The starting design was a 68-residue helical minibinder against the small ribosomal subunit protein eS6.

Target sequence: MFKVVIGDPKTGKSYQVELKEPSSRALLGKRIGDSFDGGLVGLPGYELQITGGTDKDGFPMRPDLPGPGHHRALLSGGPGYHPRKKGERRRKRVHGNVVAEDIRQINAKIVKYGEKPVEELLKPPEEKKQPQA

Starting design: DLEELFEDMYLTALGKYNDIKGESKEEIVEKLSDLLDDYAEIMMLSPKTAKKFKKIILDFLKENYINQ

A model of the two together, with the target as the first chain:
């Protein structure tokens, strides 16, 4: 099961969809930059591109690190910039660019649009029936 | 590509907000601030870029989600 956060470049709006098994298996093995059919997330006719994600421990995927595994992110917290004693810093790990079972969140953006607007397909629950005034 | 990293940084923060939006506004801002700092460090953004992206994203989330 993955949480998919979808960005719409045309409107600047974002949406969140839960992708359950077995449909979630379609994303296993895909990499940052790969596309998938929007039908998987309730957007038939759309095409989405994976831009990133985070694992279950909150560590992000890096596009330039191959594979599904973890790597140590020593350089970014490294010798020139490590105020680690002040921030009670945890060791930083980074996930590779391949979607695996240890991923919690997948970030994607719309790259091809279908016939129906996203707002009709991913409409929030009946919040609009009680307009604020 | 910095534009792609900005977009991904934002979506990462939005997803985190949705996990913690039941907490107090102060706790939410603190946790999102820490997340954005960690993201920028892991993705090796320069200090100048990290500060700029964090401010834009955090201000946007405050205006459109947290303070609603």
């Amino acid at each position: 099961m993955f949480k998919v956060v979808i960005g719409d470049p045309k409107t600047g709006k974002s949406y969140q969809v839960e992708l359950k098994e077995p449909s979630s298996r379609a994303l296993l093995g895909k990499r940052i930059g790969d596309s998938f059919d929007g039908g998987l997330v309730g957007l038939p006719g759309y095409e989405l591109q994976i831009t990133g994600g985070t694992d279950k421990d909150g560590f992000p995927m890096r596009p330039d690190l191959p594979g599904p595994g973890h790597h140590r992110a020593l350089l970014s917290g490294g010798p020139g910039y490590h105020p680690r004693k002040k921030g009670e810093r945890r060791r930083k790990r980074v996930h590779g660019n391949v979607v695996a079972e240890d991923i919690r969140q997948i970030n994607a953006k719309i790259v091809k649009y279908g016939e129906k607007p996203v707002e009709e397909l991913l409409k929030p629950p009946e919040e609009k029936k009680q307009p604020q005034a | 590509d910095l534009e792609e990293l900005f977009e991904d940084m934002y979506l990462t923060a939005l997803g985190k907000y949705n996990d913690i939006k039941g907490e107090s506004k102060e706790e939410i801002v603190e946790k999102l601030s820490d997340l954005l700092d960690d993201y920028a460090e892991i993705m090796m953004l320069s200090p100048k870029t990290a500060k700029k992206f964090k401010k834009i994203i955090l201000d946007f989330l405050k205006e459109n989600y947290i303070n609603q």

Binder helix 1 lay across the target's strands. Its D8 hydrogen-bonded to target T51, G52 and N107, its L11 rested on target V5 and N107, and its T12 also bonded to N107. Further along, binder G15, N18 and D19 engaged the region around target K3 and Q16. On helix 2, Y39, I42 and M43 gathered around target P60, while D38 formed a salt bridge with target K92.

All structures and outcomes here were computed, with each effect judged from a predicted interface rather than measured. Each variant was made from the best design so far and compared with it, and only improvements were carried forward.

## Variant 1: E7F

E7F made the design a better predicted binder and was kept. The glutamate had no stable partner, whereas the phenylalanine reached from helix 1 to target G7 and K109. Glycine leaves a strand's surface exposed and lysine has a long nonpolar stem, so together they probably offered a good seat for a ring.

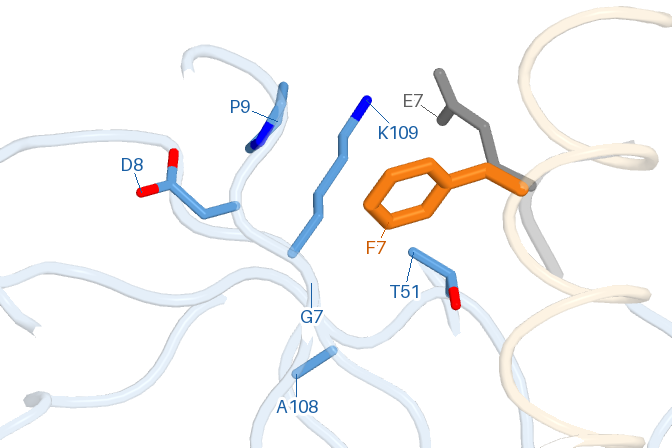
E7F near target G7 and K109, with the old side chain in gray, the new one in orange and target residues in blue. Dashes in these pictures mark polar contacts in a single prediction; some don't hold up in repeat predictions, and the text doesn't count them.

## Variant 2: L11F

With L11F, the modelled interaction became much weaker. The ring still touched target V5 and N107 but exchanged G7 for S14. The binder shifted, and its F7 came away from target G7 and K109, suggesting that the site could not take the larger side chain without disturbing its neighbours.

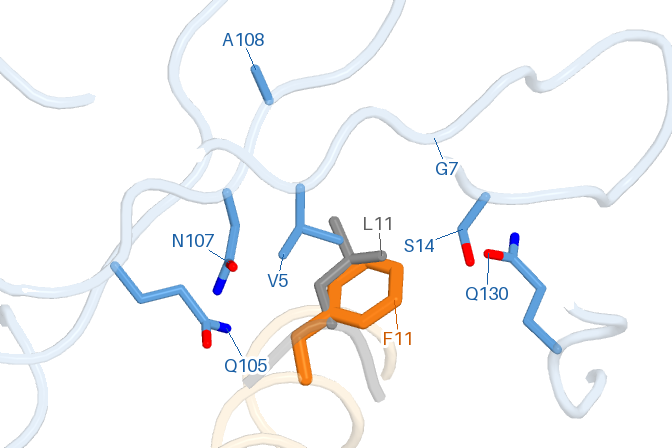
L11F among target V5, G7, S14 and N107.

## Variant 3: L11N and T12N

Combining L11N and T12N gave a far poorer predicted binder. Binder N11 kept target V5 but lost leucine's packing against G7 and N107, while the hydrogen bond from position 12 moved from target N107 to T54. Either the reduced nonpolar surface or the redirected bond could have been responsible.

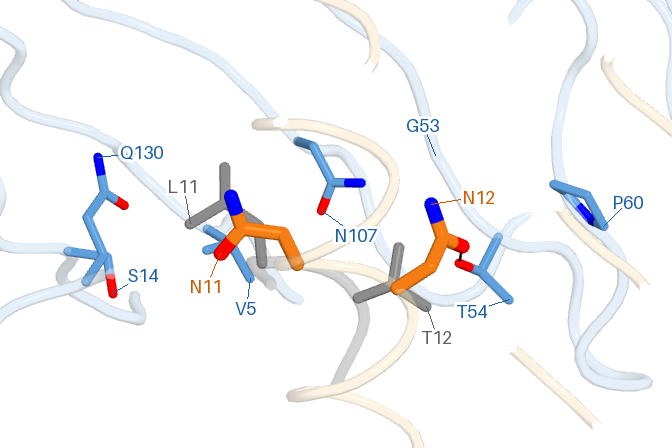
L11N and T12N with target V5, T54 and N107.

## Variant 4: T12V

T12V alone weakened the modelled interaction sharply. Valine resembles threonine in shape but lacks its hydroxyl, and it leaned on target T54 instead of bonding to N107. Binder D8 also lost target T51, so the hydroxyl probably helped hold a wider polar network in place.

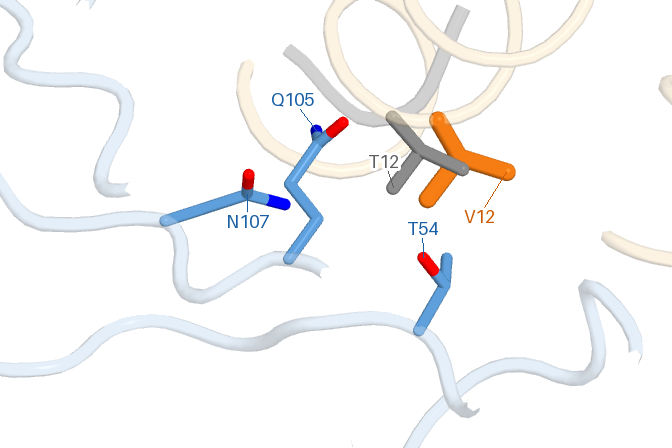
T12V beside target T54, Q105 and N107.

## Variant 5: I42T

Predicted binding was essentially unchanged by I42T, which was not kept. On helix 2, threonine retained the packing against target P60 and V94 and hydrogen-bonded to K92, where isoleucine had only packed. Binder M43 lost target P60. A large hydrophobic residue seemed unnecessary at position 42.

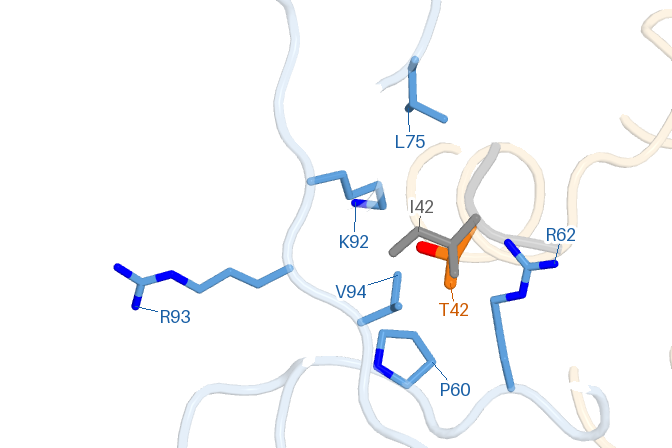
I42T with target P60, R62, K92 and V94.

## Variant 6: Y10W and I42S

Y10W with I42S strengthened the modelled interaction, and both were carried forward. On helix 1, tyrosine had only grazed target S14; tryptophan hydrogen-bonded to it and reached Q130 and P131 in the target's tail. Serine kept target P60 and the backbone bond to R62 but gave up K92 and V94. The larger ring is a plausible source of the gain, although neither mutation was tested alone.

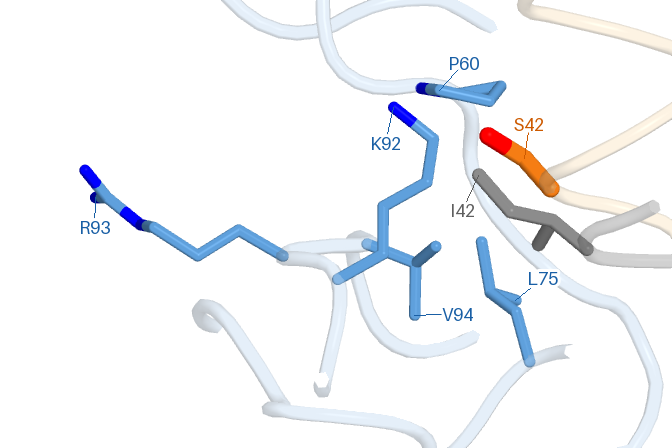
I42S with target P60, K92 and V94.

## Variant 7: D34E

D34E left predicted binding about where it was. Neither acid made a lasting contact from this part of helix 2, so the extra methylene apparently brought nothing useful within reach.

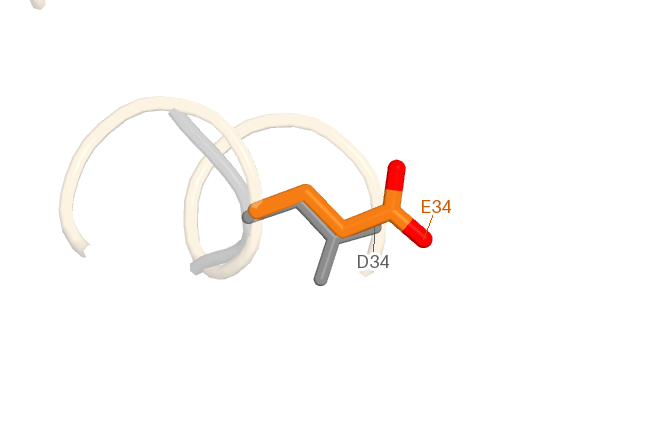
D34E, with no target residue near enough to be drawn.

## Variant 8: L11K

The L11K variant was a much poorer predicted binder. Leucine had rested on target V5 and N107, but with lysine the binder could not be placed reliably, leaving its contacts unknown. The cost of burying a charge against that patch is a likely explanation.

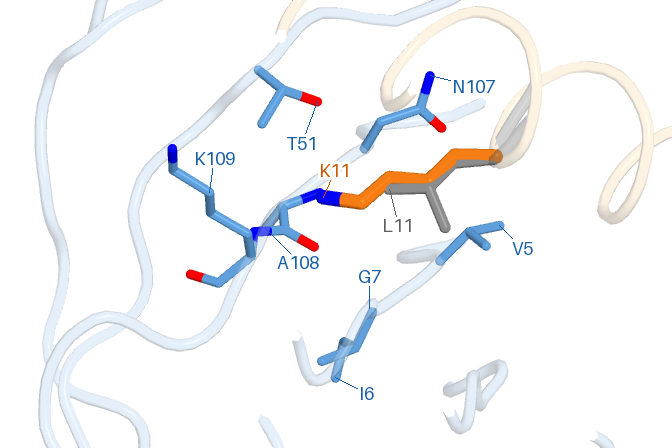
L11K laid onto the earlier design's pose, near target V5, G7 and N107.

## Variant 9: Y39F and I56L

The modelled interaction grew far weaker with Y39F and I56L. Phenylalanine still met target P60, and on helix 3 leucine lost only a faint touch on target P131 and Q132. Elsewhere, binder D8 lost its bond to the target G52 backbone, and binder W10 its bond to target S14. The local contacts do not explain so large an effect.

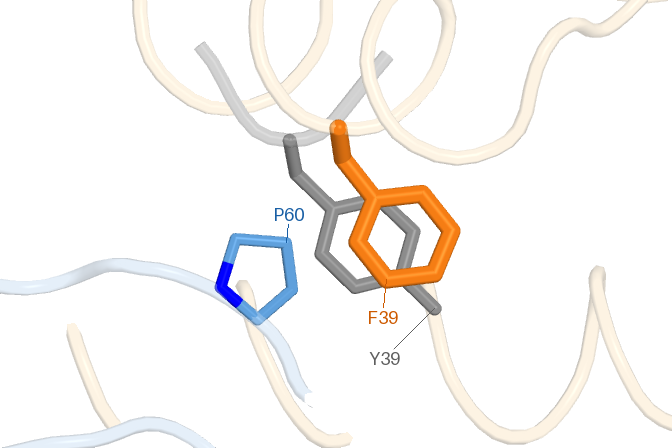
Y39F beside target P60.

## Variant 10: K16R and Q68M

K16R and Q68M together produced a poorer predicted binder. On helix 1, arginine skimmed target Q105 just as lysine had, while the binder's last residue lost a marginal contact with target K128. The bond from binder W10 to target S14 also disappeared, but the cause of the decline remained unclear.

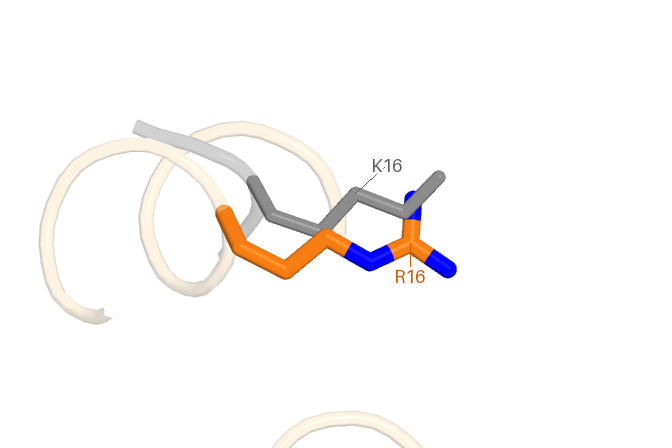
K16R, with no target residue within drawing range.

## Variant 11: F7Y and Y65Q

Pairing F7Y with Y65Q made the modelled interaction much weaker. Tyrosine kept target G7 and K109 but lacked the contacts with P9 and Q130 that phenylalanine had by then acquired. On helix 3, glutamine gave up the packing against target K128. Both mutations removed aromatic contacts, and either loss may have mattered.

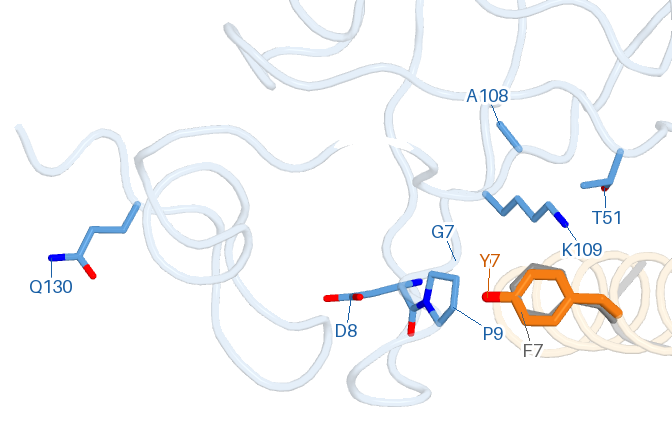
F7Y among target G7, P9, K109 and Q130.

## Variant 12: S42P

S42P yielded a poorer predicted binder. Proline preserved the contacts with target P60 and R62 and even added V94, so lost packing was no explanation. It may instead have strained helix 2, since it lacks the backbone NH that isoleucine, threonine and serine all provide.

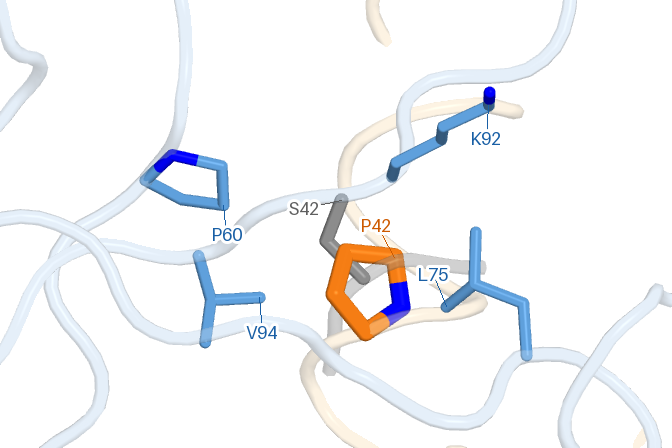
S42P near target P60, K92 and V94.

## Variant 13: M43S and F60Y

After M43S and F60Y, the modelled interaction was far weaker. Serine lost methionine's packing against target P60 and R62, and binder Y39 also left P60. On helix 3, tyrosine kept the contacts with target K129, Q130 and P131 and added a bond to the K129 backbone. This points toward the missing methionine, though the pair was not separated.

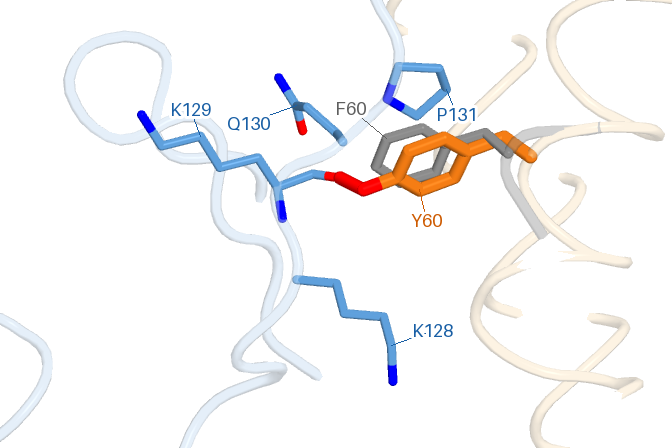
F60Y alongside target K128, K129, Q130 and P131.

## Variant 14: E4P and D38L

E4P plus D38L made little difference to predicted binding. Binder E4 lost its salt bridge to target K109, and D38 its bridge to target K92, while the new leucine settled against target F59 and P60. Either the bridges contributed little or the added packing made up for them.

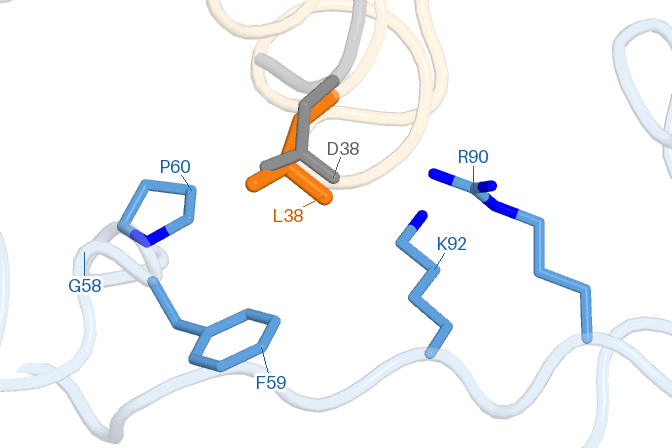
D38L with target F59, P60 and K92.

## Variant 15: M44L

M44L gave a comparable predicted binder. In the loop after helix 2, leucine packed against target R62, which methionine had only brushed. Binder Y39 meanwhile lost target P60, perhaps cancelling any benefit.

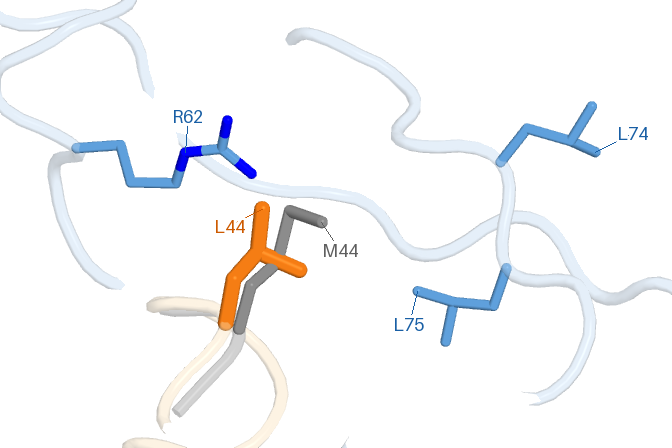
M44L near target R62, L74 and L75.

## Variant 16: D8Q and E41Q

D8Q and E41Q greatly weakened the modelled interaction. Binder Q8 kept the hydrogen bonds to target T51, G52 and N107 but no longer packed on N107. Binder Q41 lost target L75 and scarcely reached K92, whose salt bridge to binder D38 also broke. Removing two negative charges may have been costly against this basic surface, but their separate effects are unknown.

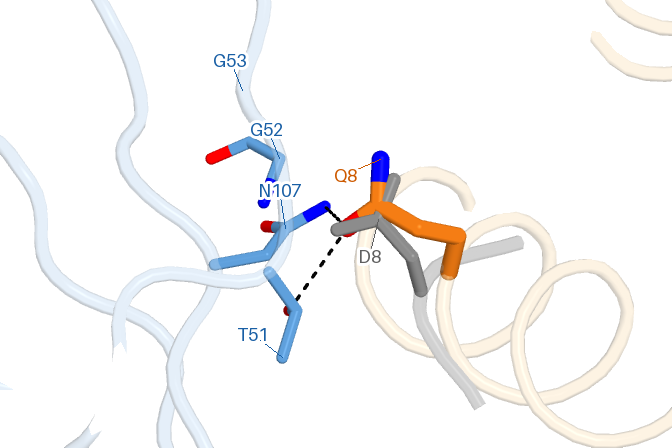
D8Q facing target T51, G52, G53 and N107.

## Variant 17: G15L and N18G

With G15L and N18G, the design became a far poorer predicted binder. Previously, the backbone of binder G15 had bonded to target K3, and binder N18 to target Q16. The variant had no dependable placement. Leucine may have crowded a close approach, while the new glycine removed a bonding side chain and may have loosened helix 1.

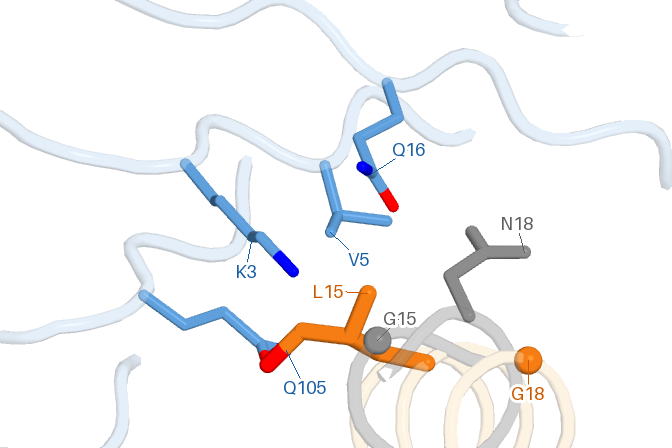
G15L and N18G with target K3, V5, Q16 and Q105.

## Variant 18: L14Q and K16L

The modelled interaction got stronger with L14Q and K16L, and both were kept. These helix 1 positions stayed peripheral, with Q14 just touching target S14 and L16 just touching target Q105. Binder W10, however, traded its hydrogen bond to target S14 for packing along G12, K13 and S14. The benefit may therefore have been indirect, through a better seated tryptophan.

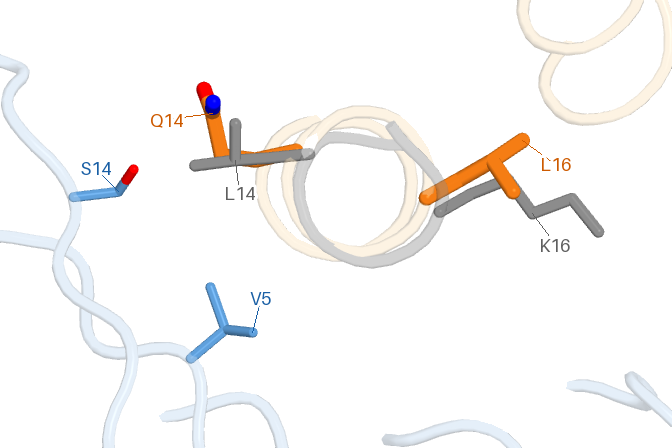
L14Q and K16L with target V5 and S14.

## The resulting design

Variant 18 was the best overall, carrying E7F, Y10W, L14Q, K16L and I42S. It was a far better predicted binder than the starting design, and its interface was modelled with confidence.

Final sequence: DLEELFFDMWLTAQGLYNDIKGESKEEIVEKLSDLLDDYAESMMLSPKTAKKFKKIILDFLKENYINQ

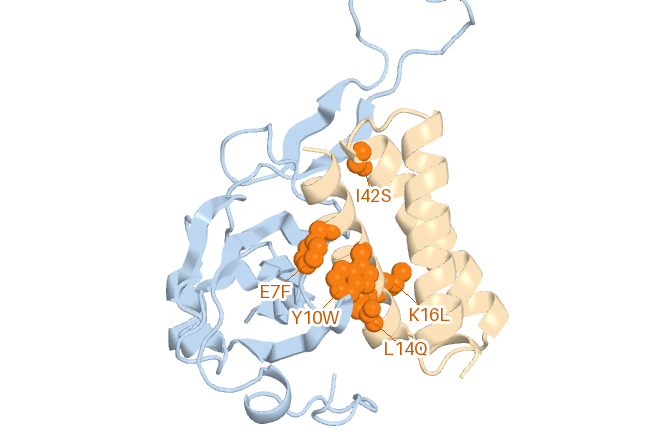
The final complex, with the target in pale blue, the binder in pale orange and side chains that differ from the start as orange spheres.

## What this target wants

The predictions favored a helix laid across the target's strands, with nonpolar packing beside a polar network. On the binder, that meant phenylalanine at 7 against target G7, P9 and K109, leucine at 11 against target V5 and N107, and threonine at 12 bonding to N107. Paired mutations gave less direct support for aspartate at 8, tryptophan at 10, glycine at 15 and asparagine at 18.

On helix 2, the favored designs covered target P60 with Y39 and M43 and placed E41 near target K92, again on evidence from pairs. Position 42 accepted isoleucine or a small polar residue, and positions 4, 34, 38 and 44 tolerated the replacements tried.

The predictions argued against phenylalanine or lysine at binder position 11, loss of the hydroxyl at 12, and proline at 42. They also suggested caution about enlarging G15, shortening M43, or neutralizing D8 and E41 together.